# A minibinder against the long helix of a holin

An arginine stands out on this holin's long helix, its charged side chain set among valines and a leucine. Further along the same face come polar residues, then leucines and isoleucines interspersed with lysines. A 94-residue helical minibinder was varied against this target.

Holin target: MNNTTPDPLSVVTSVQKLVPVIGATVVAVSAFFNLQSQVSDLRTRVDLQTTTTAGVLTDIKTDIKDLKSQLNAVQNLQLKQGR

Starting binder: NPKKEKRKAKEAALAAGGTPLENAEFHVDVAEELAEDIEELEEDLEEAEERFAEDPDDPEILKEIIEIDLELDELVAELINNHQLAILFQRAAN

In silico complex, binder last:
Amino acid sequence: MNNTTPDPLSVVTSVQKLVPVIGATVVAVSAFFNLQSQVSDLRTRVDLQTTTTAGVLTDIKTDIKDLKSQLNAVQNLQLKQGR
Amino acid sequence: NPKKEKRKAKEAALAAGGTPLENAEFHVDVAEELAEDIEELEEDLEEAEERFAEDPDDPEILKEIIEIDLELDELVAELINNHQLAILFQRAAN
């Protein structure tokens, strides 16, 4: 009569073959979460840059308008004096 | 970039032989152009972000967003520099 019991050496060998697969799975999952963190960090930096750019742009556009008015005034004064 | 090279050539000529008023006007004009270019890029960024929201798995859209953000950073630095030079030459013209 055939009595089949698991060979202890075969069980150990089978478990040892799983260790590299489990390790590769852990590395892949960790790499995926690291990539998601990097994408989240990039989005935060882009949003901050966009907000900072809008503030700087608004301030400088106001100053450009004032500078153009001042340069026109200097130009007009020079024309009056040359007459 | 031929537009940038023309600006640099004119800037150098004005620095060598231009009046403070002429230099101030040049830097105001460049600052205005940069502000318009920045506004156009901000519209392109908004459009790219909308496309990314519809297809977040497309790496080419994410690459486009990063490229626009780098270009914006460059143009803002140029805007600040030209704005500061416009102020300096305007003060010299007074």
């Amino acid at each position: 009569m055939n009595n089949t019991t698991p060979d202890p050496l075969s069980v150990v060998t089978s478990v040892q073959k799983l260790v590299p697969v489990i390790g590769a799975t852990v590395v892949a999952v960790s790499a995926f979460f690291n990539l998601q963190s990097q994408v989240s960090d990039l989005r935060t930096r882009v949003d901050l840059q966009t907000t900072t750019t809008a503030g700087v742009l608004t301030d400088i556009k106001t100053d450009i308008k004032d500078l153009k008015s001042q340069l026109n005034a200097v130009q007009n004064l020079q024309l009056k004096q040359g007459r | 970039n031929p537009k940038k090279e023309k600006r640099k050539a004119k800037e150098a000529a004005l620095a060598a032989g231009g009046t403070p008023l002429e230099n101030a006007e040049f830097h105001v004009d460049v600052a205005e152009e940069l502000a318009e270019d920045i506004e156009e890029l901000e519209e392109d960024l908004e459009e790219a972000e909308e496309r990314f929201a519809e297809d977040p798995d497309d790496p080419e859209i994410l690459k486009e967003i990063i490229e626009i953000d780098l270009e914006l950073d460059e143009l803002v630095a140029e805007l600040i520099n030209n704005h500061q030079l416009a102020i300096l030459f305007q003060r010299a013209a007074n």

All structures and changes in binding were computed, and none was checked by experiment. Each design was made from, and compared with, the best one so far, called the reference. Swapped residues always belong to the binder.

## The binder's second and third helices

The first design swapped Glu32 to Tyr in helix 2 and Gln90 to His in helix 3, and was predicted to bind worse than the start. Neither binder could be placed reliably on the target, so contacts offered no explanation. The start remained the reference.

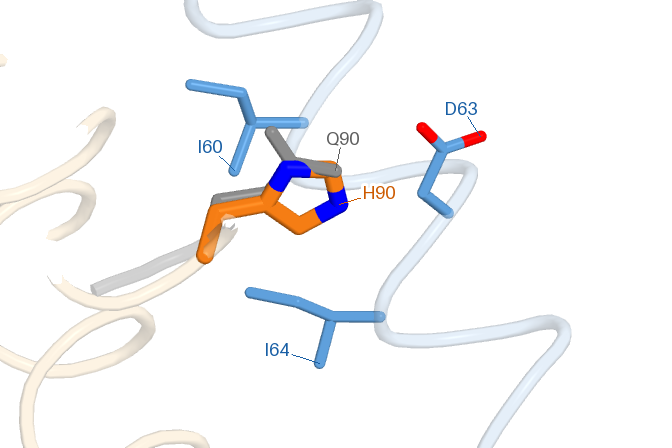
Gln90 to His near target Ile60, Asp63 and Ile64, with the old binder overlaid on the new pose, the old side chain gray, the new one orange and target residues blue. Each close-up shows one of several predicted models, with close polar atoms joined by dashes; the text counts only contacts that most of the models share.

With Glu49 to Val and Ala53 to Glu, both in helix 2, the modelled interface improved greatly. The binder now had a well-defined position. Val49 lay against target Arg43 and Val46, while Glu53 touched target Val39 and formed a salt bridge with Arg43. The pair plausibly suited both the arginine's hydrocarbon stem and its charged tip. Both swaps were carried into the new reference.

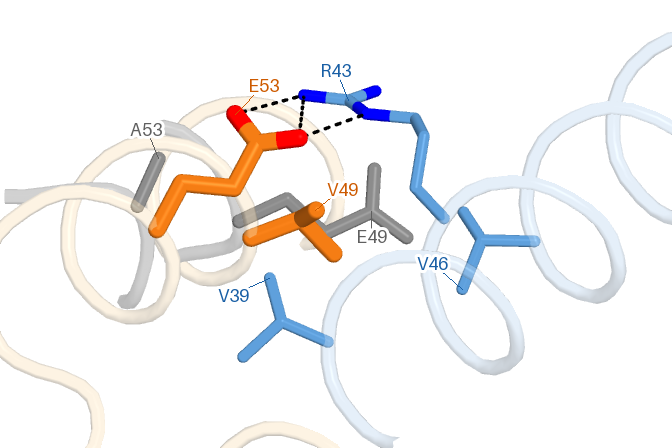
Glu49 to Val and Ala53 to Glu beside target Val39, Arg43 and Val46.

## Along helix 2

Val28 to Ile, combined with Glu53 to Asp, was computed to be unfavorable. Ile28 kept valine's contacts with target Leu67 and Lys68 and added Leu71. Asp53 still paired with target Arg43 but no longer touched Val39, and binder Glu46 lost its own salt bridge to the arginine. Shortening the acid may have cost more than the larger hydrophobic residue supplied.

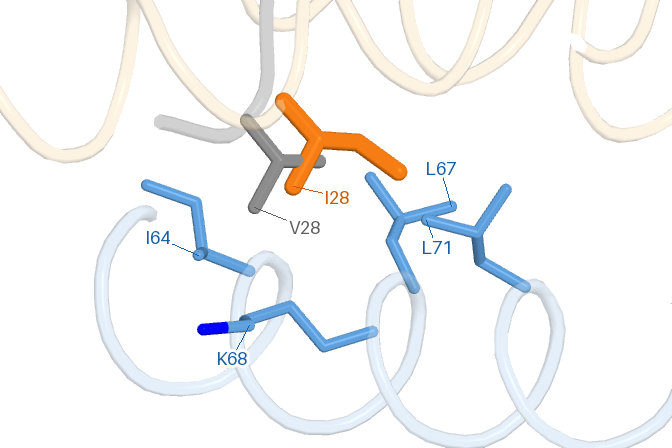
Val28 to Ile among target Ile64, Leu67, Lys68 and Leu71.

Predicted binding was essentially unchanged by Leu45 to Ile in helix 2 and Leu72 to Val in helix 3. Ile45 met target Val46 as leucine had. Position 72 stayed peripheral, with valine grazing target Thr53 as well as Gln49. These conservative swaps appeared tolerated but were not kept.

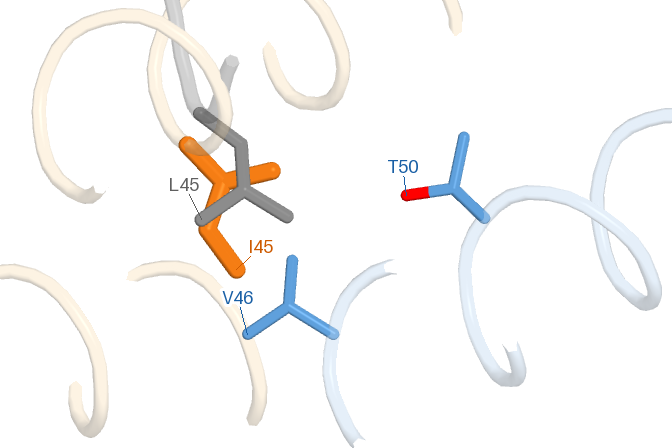
Leu45 to Ile next to target Val46 and Thr50.

The modelled interface deteriorated sharply with Glu39 to His and Glu53 to Trp. In the reference, Glu39 had rested on target Leu57 and paired with Lys61, while Glu53 had engaged Val39 and Arg43. Without these acids the binder had no reliable placement, suggesting that the salt bridges helped align the helices, although the added bulk could also have interfered.

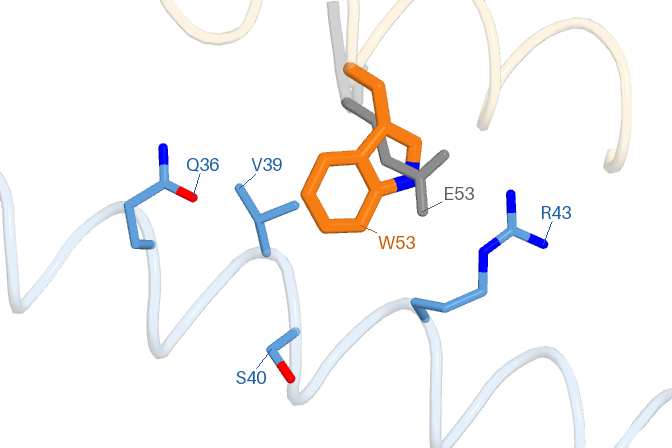
Glu53 to Trp, overlaid on the reference pose, near target Gln36, Val39, Ser40 and Arg43.

## The two ends of the interface

A design carrying Ile87 to Val and Gln90 to Leu, late in helix 3, was predicted to bind worse. Val87 retained target Leu67 and also touched Val11. Leu90 stayed against target Gln70 and Leu71 but lost glutamine's contact with Leu67 and its hydrogen bond to Gln70. Binder Ala31 and Glu32 also lost packing, so the cause could not be localized.

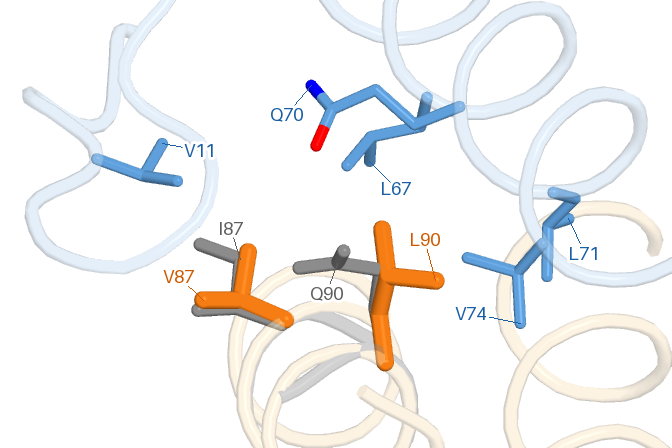
Gln90 to Leu and Ile87 to Val with target Val11, Leu67, Gln70, Leu71 and Val74.

Returning Val49 to Glu, together with Glu67 to Ala in helix 3, was computed to be strongly unfavorable. Valine's packing on target Arg43 and Val46 disappeared, and the glutamate sat near the like-charged target Asp47. Binder position 67 had no consistent contact in either form. Position 49 was therefore the likelier cause, with repulsion replacing a hydrophobic fit.

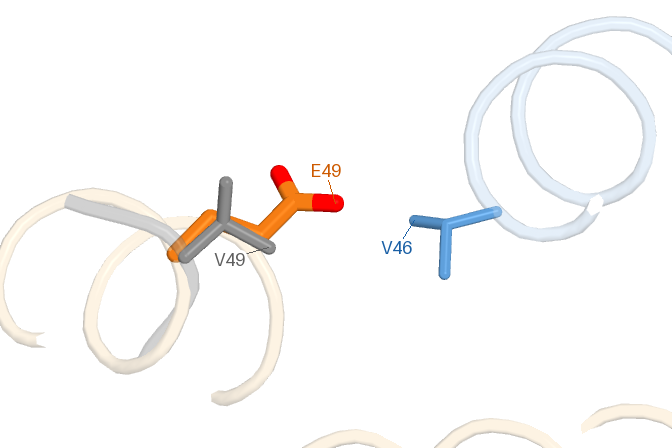
Val49 to Glu beside target Val46.

Glu32 to Gln and Glu53 to Asp gave a design predicted to bind much worse. Glu32 had lain against target Ile64 and Lys68 and formed a salt bridge with the lysine; neutral Gln32 made only a hydrogen bond to it. Asp53 again kept Arg43 but lost Val39, and the bridge from binder Glu46 again disappeared. The result suggested that both charge and reach mattered along helix 2.

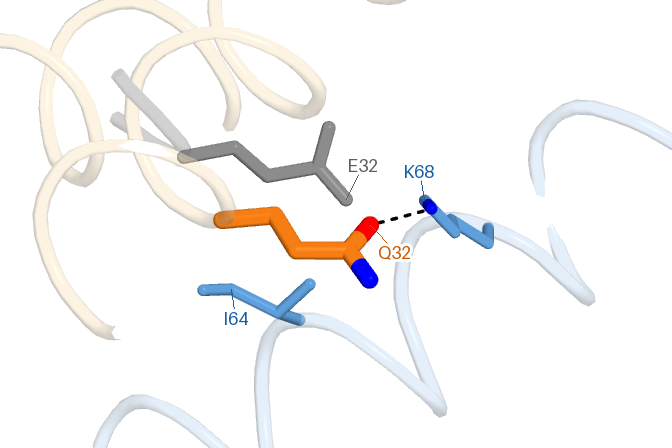
Glu32 to Gln facing target Ile64 and Lys68.

When two aromatics were introduced, Val49 to Trp and Gln90 to Tyr, the modelled interface deteriorated. Trp49 added target Leu42 to valine's partners. Tyr90 preserved glutamine's contacts, including the hydrogen bond to target Gln70. However, binder Glu42 lost its hold on target Thr50 and Thr53, so the larger rings may have disturbed the fit in the middle of the interface.

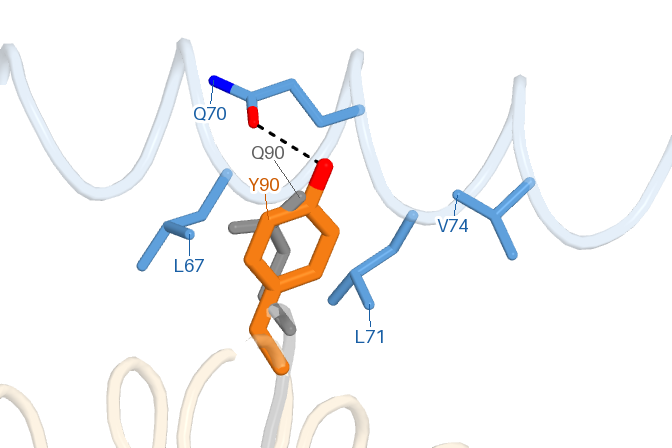
Gln90 to Tyr with target Leu67, Gln70, Leu71 and Val74.

Glu39 to Trp, paired with Pro56 to Val in the loop after helix 2, was computed to be highly unfavorable. Trp39 touched target Ala54 in place of Leu57 and could not form the salt bridge to Lys61. Val56 kept target Val39 but lost proline's contact with Leu35. Helix 3 picked up contacts near the target's N terminus, which evidently did not compensate.

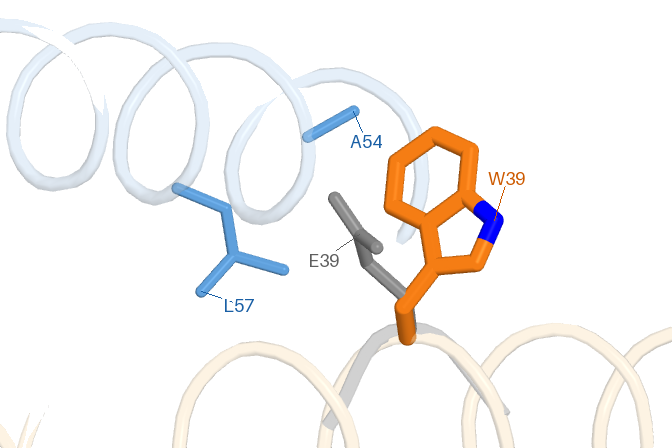
Glu39 to Trp near target Ala54 and Leu57.

## The polar middle and its flanks

The design with Asp69 to Thr and Ala93 to Leu, both in helix 3, was predicted to bind worse. Asp69 had hydrogen-bonded to target Gln49, which threonine only brushed. Leu93 made firmer contact with target Val74 than alanine had, but binder His83 lost its hydrogen bond to target Asp63. The lost polar contacts may have outweighed the gain at the edge.

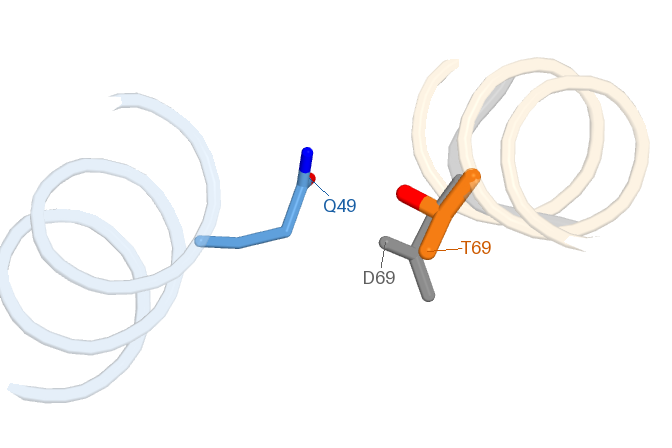
Asp69 to Thr opposite target Gln49.

The modelled interface also deteriorated with Ala31 to Leu in helix 2 and Asp69 to His. Leu31 touched target Ile64, as alanine already had, and gained no new partner. His69 failed to keep the hydrogen bond to target Gln49, and binder Glu39 and Ile87 lost packing. Either crowding at position 31 or removal of the acid could have been responsible.

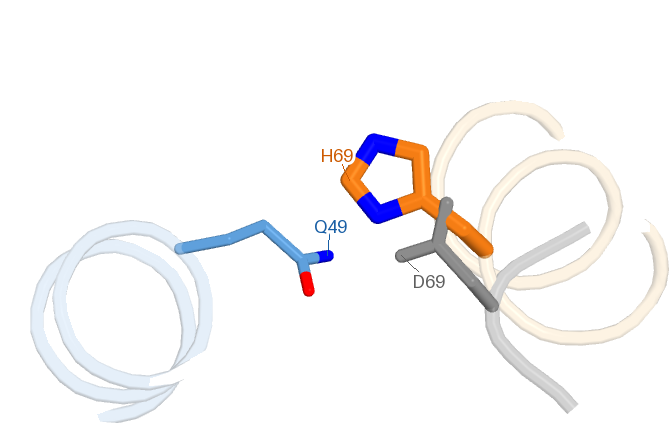
Asp69 to His opposite target Gln49.

Lengthening two side chains, Ala35 to Gln in helix 2 and Asp73 to Glu in helix 3, was computed to be very unfavorable. Gln35 leaned on target Lys61, which alanine had only skimmed, while Glu73 lost aspartate's hydrogen bond to target Gln49. Binder Val28, Glu39 and Glu42 each lost contact with a target partner, as might happen if the longer residues pushed the helices out of their close fit.

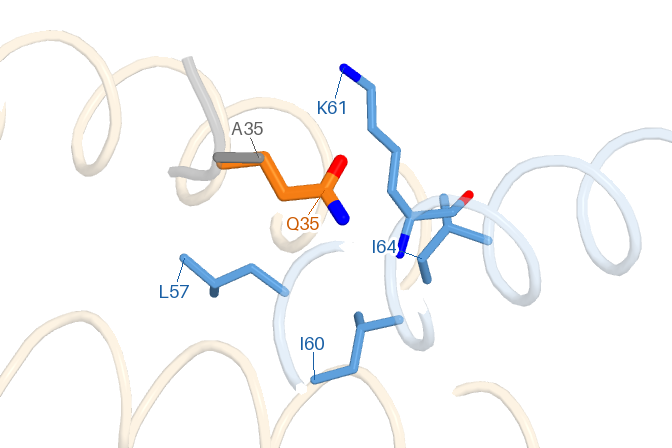
Ala35 to Gln among target Leu57, Ile60, Lys61 and Ile64.

Glu46 to Lys in helix 2 and Leu79 to Met in helix 3 produced a design predicted to bind worse. Glu46 had paired with target Arg43 despite lying close to Asp47, whereas Lys46 found no lasting partner. Met79 kept target Ile60 and added Leu57. Attraction to the arginine may thus have been worth more than relief from the neighboring acid.

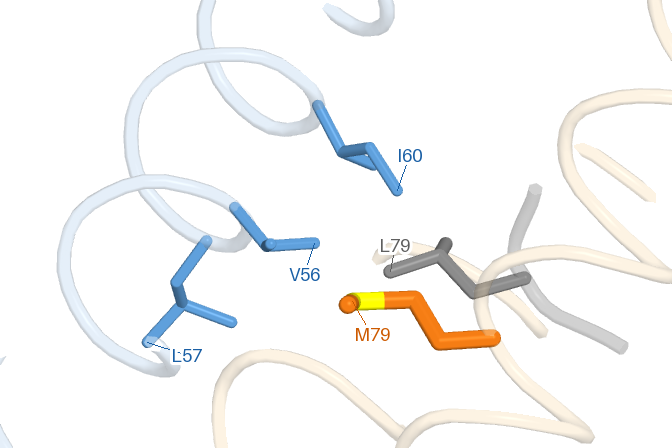
Leu79 to Met with target Val56, Leu57 and Ile60.

With Glu42 to Gln in helix 2 and Gln90 to Thr, the modelled interface improved. Glu42 had touched target Thr50 and Thr53 and hydrogen-bonded to Thr50; Gln42 bonded to that residue's backbone. Thr90 kept contact with target Leu67, Gln70 and Leu71, and a hydrogen bond to Gln70 now came from binder Asn94 instead. A neutral amide may have suited this uncharged patch better, but the two contributions were not separated. Both swaps entered the new reference.

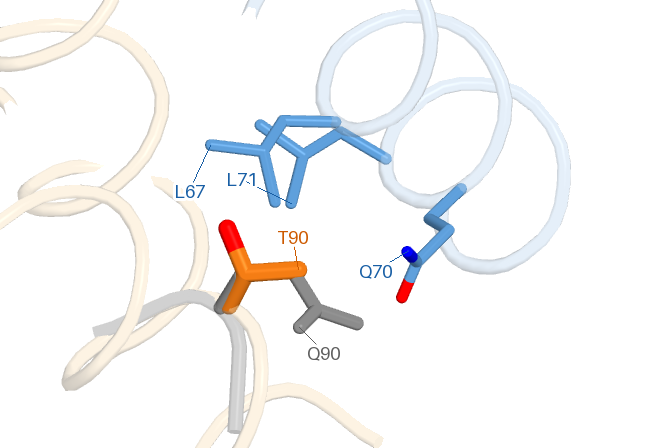
Gln90 to Thr against target Leu67, Gln70 and Leu71.

## From the threonine patch toward the loop

Leu34 to Ile and Phe52 to Leu, both in helix 2, were computed to be roughly neutral. Position 34 had no regular target partner before or after. Leu52 kept target Val39 but lost the ring's contact with Leu42, and binder Pro56 slipped off Val39. This edge apparently tolerated some loss of packing, and the reference stayed as it was.

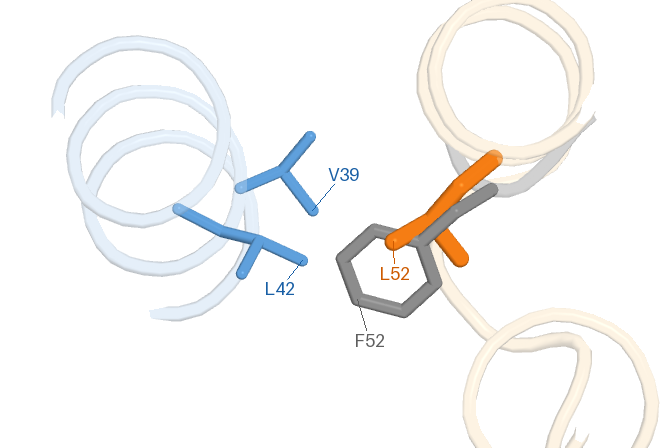
Phe52 to Leu beside target Val39 and Leu42.

A design with Gln42 to Trp and Leu45 to Met was predicted to bind far worse. Trp42 lay against target Gln49 and Thr50 and hydrogen-bonded to the latter, but Met45 lost leucine's contact with target Val46. The binder shifted, and its Glu46 left target Arg43 for Thr50. The bulky indole may have forced this rearrangement, though methionine could have contributed.

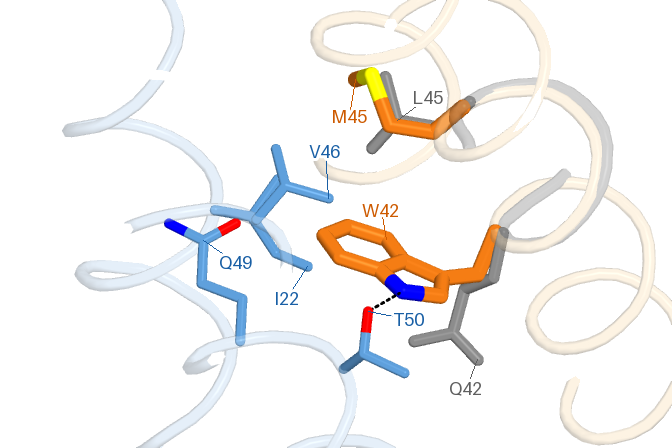
Gln42 to Trp and Leu45 to Met with target Ile22, Val46, Gln49 and Thr50.

Leu62 to Trp and Asp69 to Glu, both in helix 3, left the modelled interface about as good as before. Trp62, like leucine, made only glancing contact with target Leu42. Glu69 exchanged the hydrogen bond to target Gln49 for a salt bridge with Arg45. Unlike threonine or histidine, the longer acid had found another partner, which may have offset the loss. Neither swap was kept.

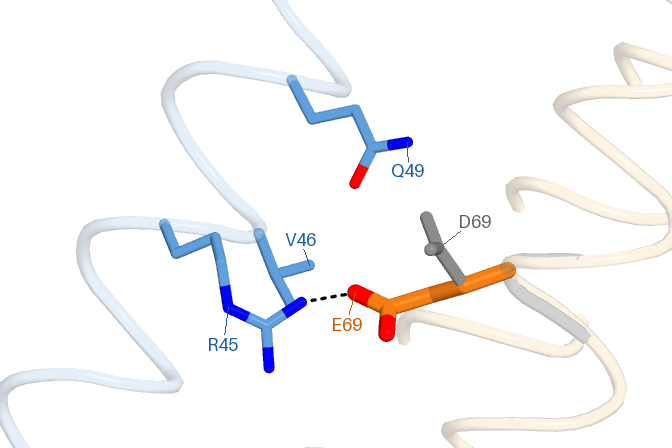
Asp69 to Glu near target Arg45, Val46 and Gln49.

## The whole interface

The best design overall carried Glu42 to Gln, Glu49 to Val, Ala53 to Glu and Gln90 to Thr. It was predicted to bind far better than the start, with a confidently modelled interface.

Final binder: NPKKEKRKAKEAALAAGGTPLENAEFHVDVAEELAEDIEELQEDLEEAVERFEEDPDDPEILKEIIEIDLELDELVAELINNHQLAILFTRAAN

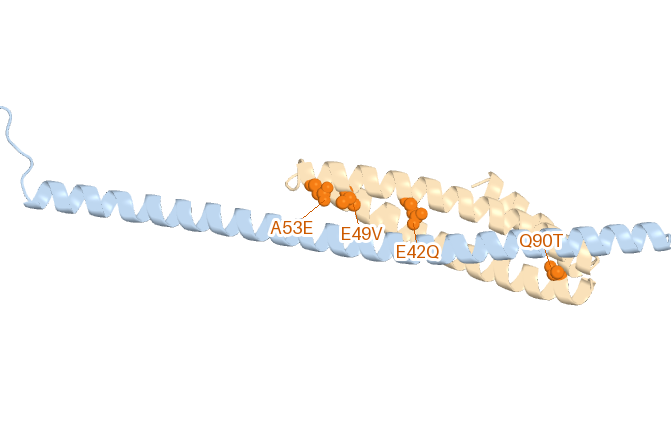
The final complex, with the target pale blue, the binder pale orange and side chains that differ from the start shown as orange spheres.

Because swaps came in pairs, preferences at single positions remained inferences. The predictions favored a row of binder glutamates along the target's basic residues: Glu46 and Glu53 at Arg43, Glu39 at Lys61 and Glu32 at Lys68. Glutamate's length also let positions 32, 39 and 53 lie against neighboring hydrophobic residues.

Between these charges, the models favored compact nonpolar side chains: Val49 and leucine or isoleucine at position 45 against target Val46, Ala31 against Ile64, and Ala35 beside Lys61. The polar middle was suited by Gln42 at target Thr50, Asp73 at Gln49, and either acid at position 69. Helix 3 completed the interface with Leu79 at target Ile60, His83 at Asp63, and Thr90 and Asn94 around Gln70.

The predictions argued against removing the helix 2 salt bridges, shortening Glu53, placing an acid at position 49 near target Asp47, and putting tryptophan at positions 39, 42, 49 or 53. They favored matched charges and a close fit over added bulk.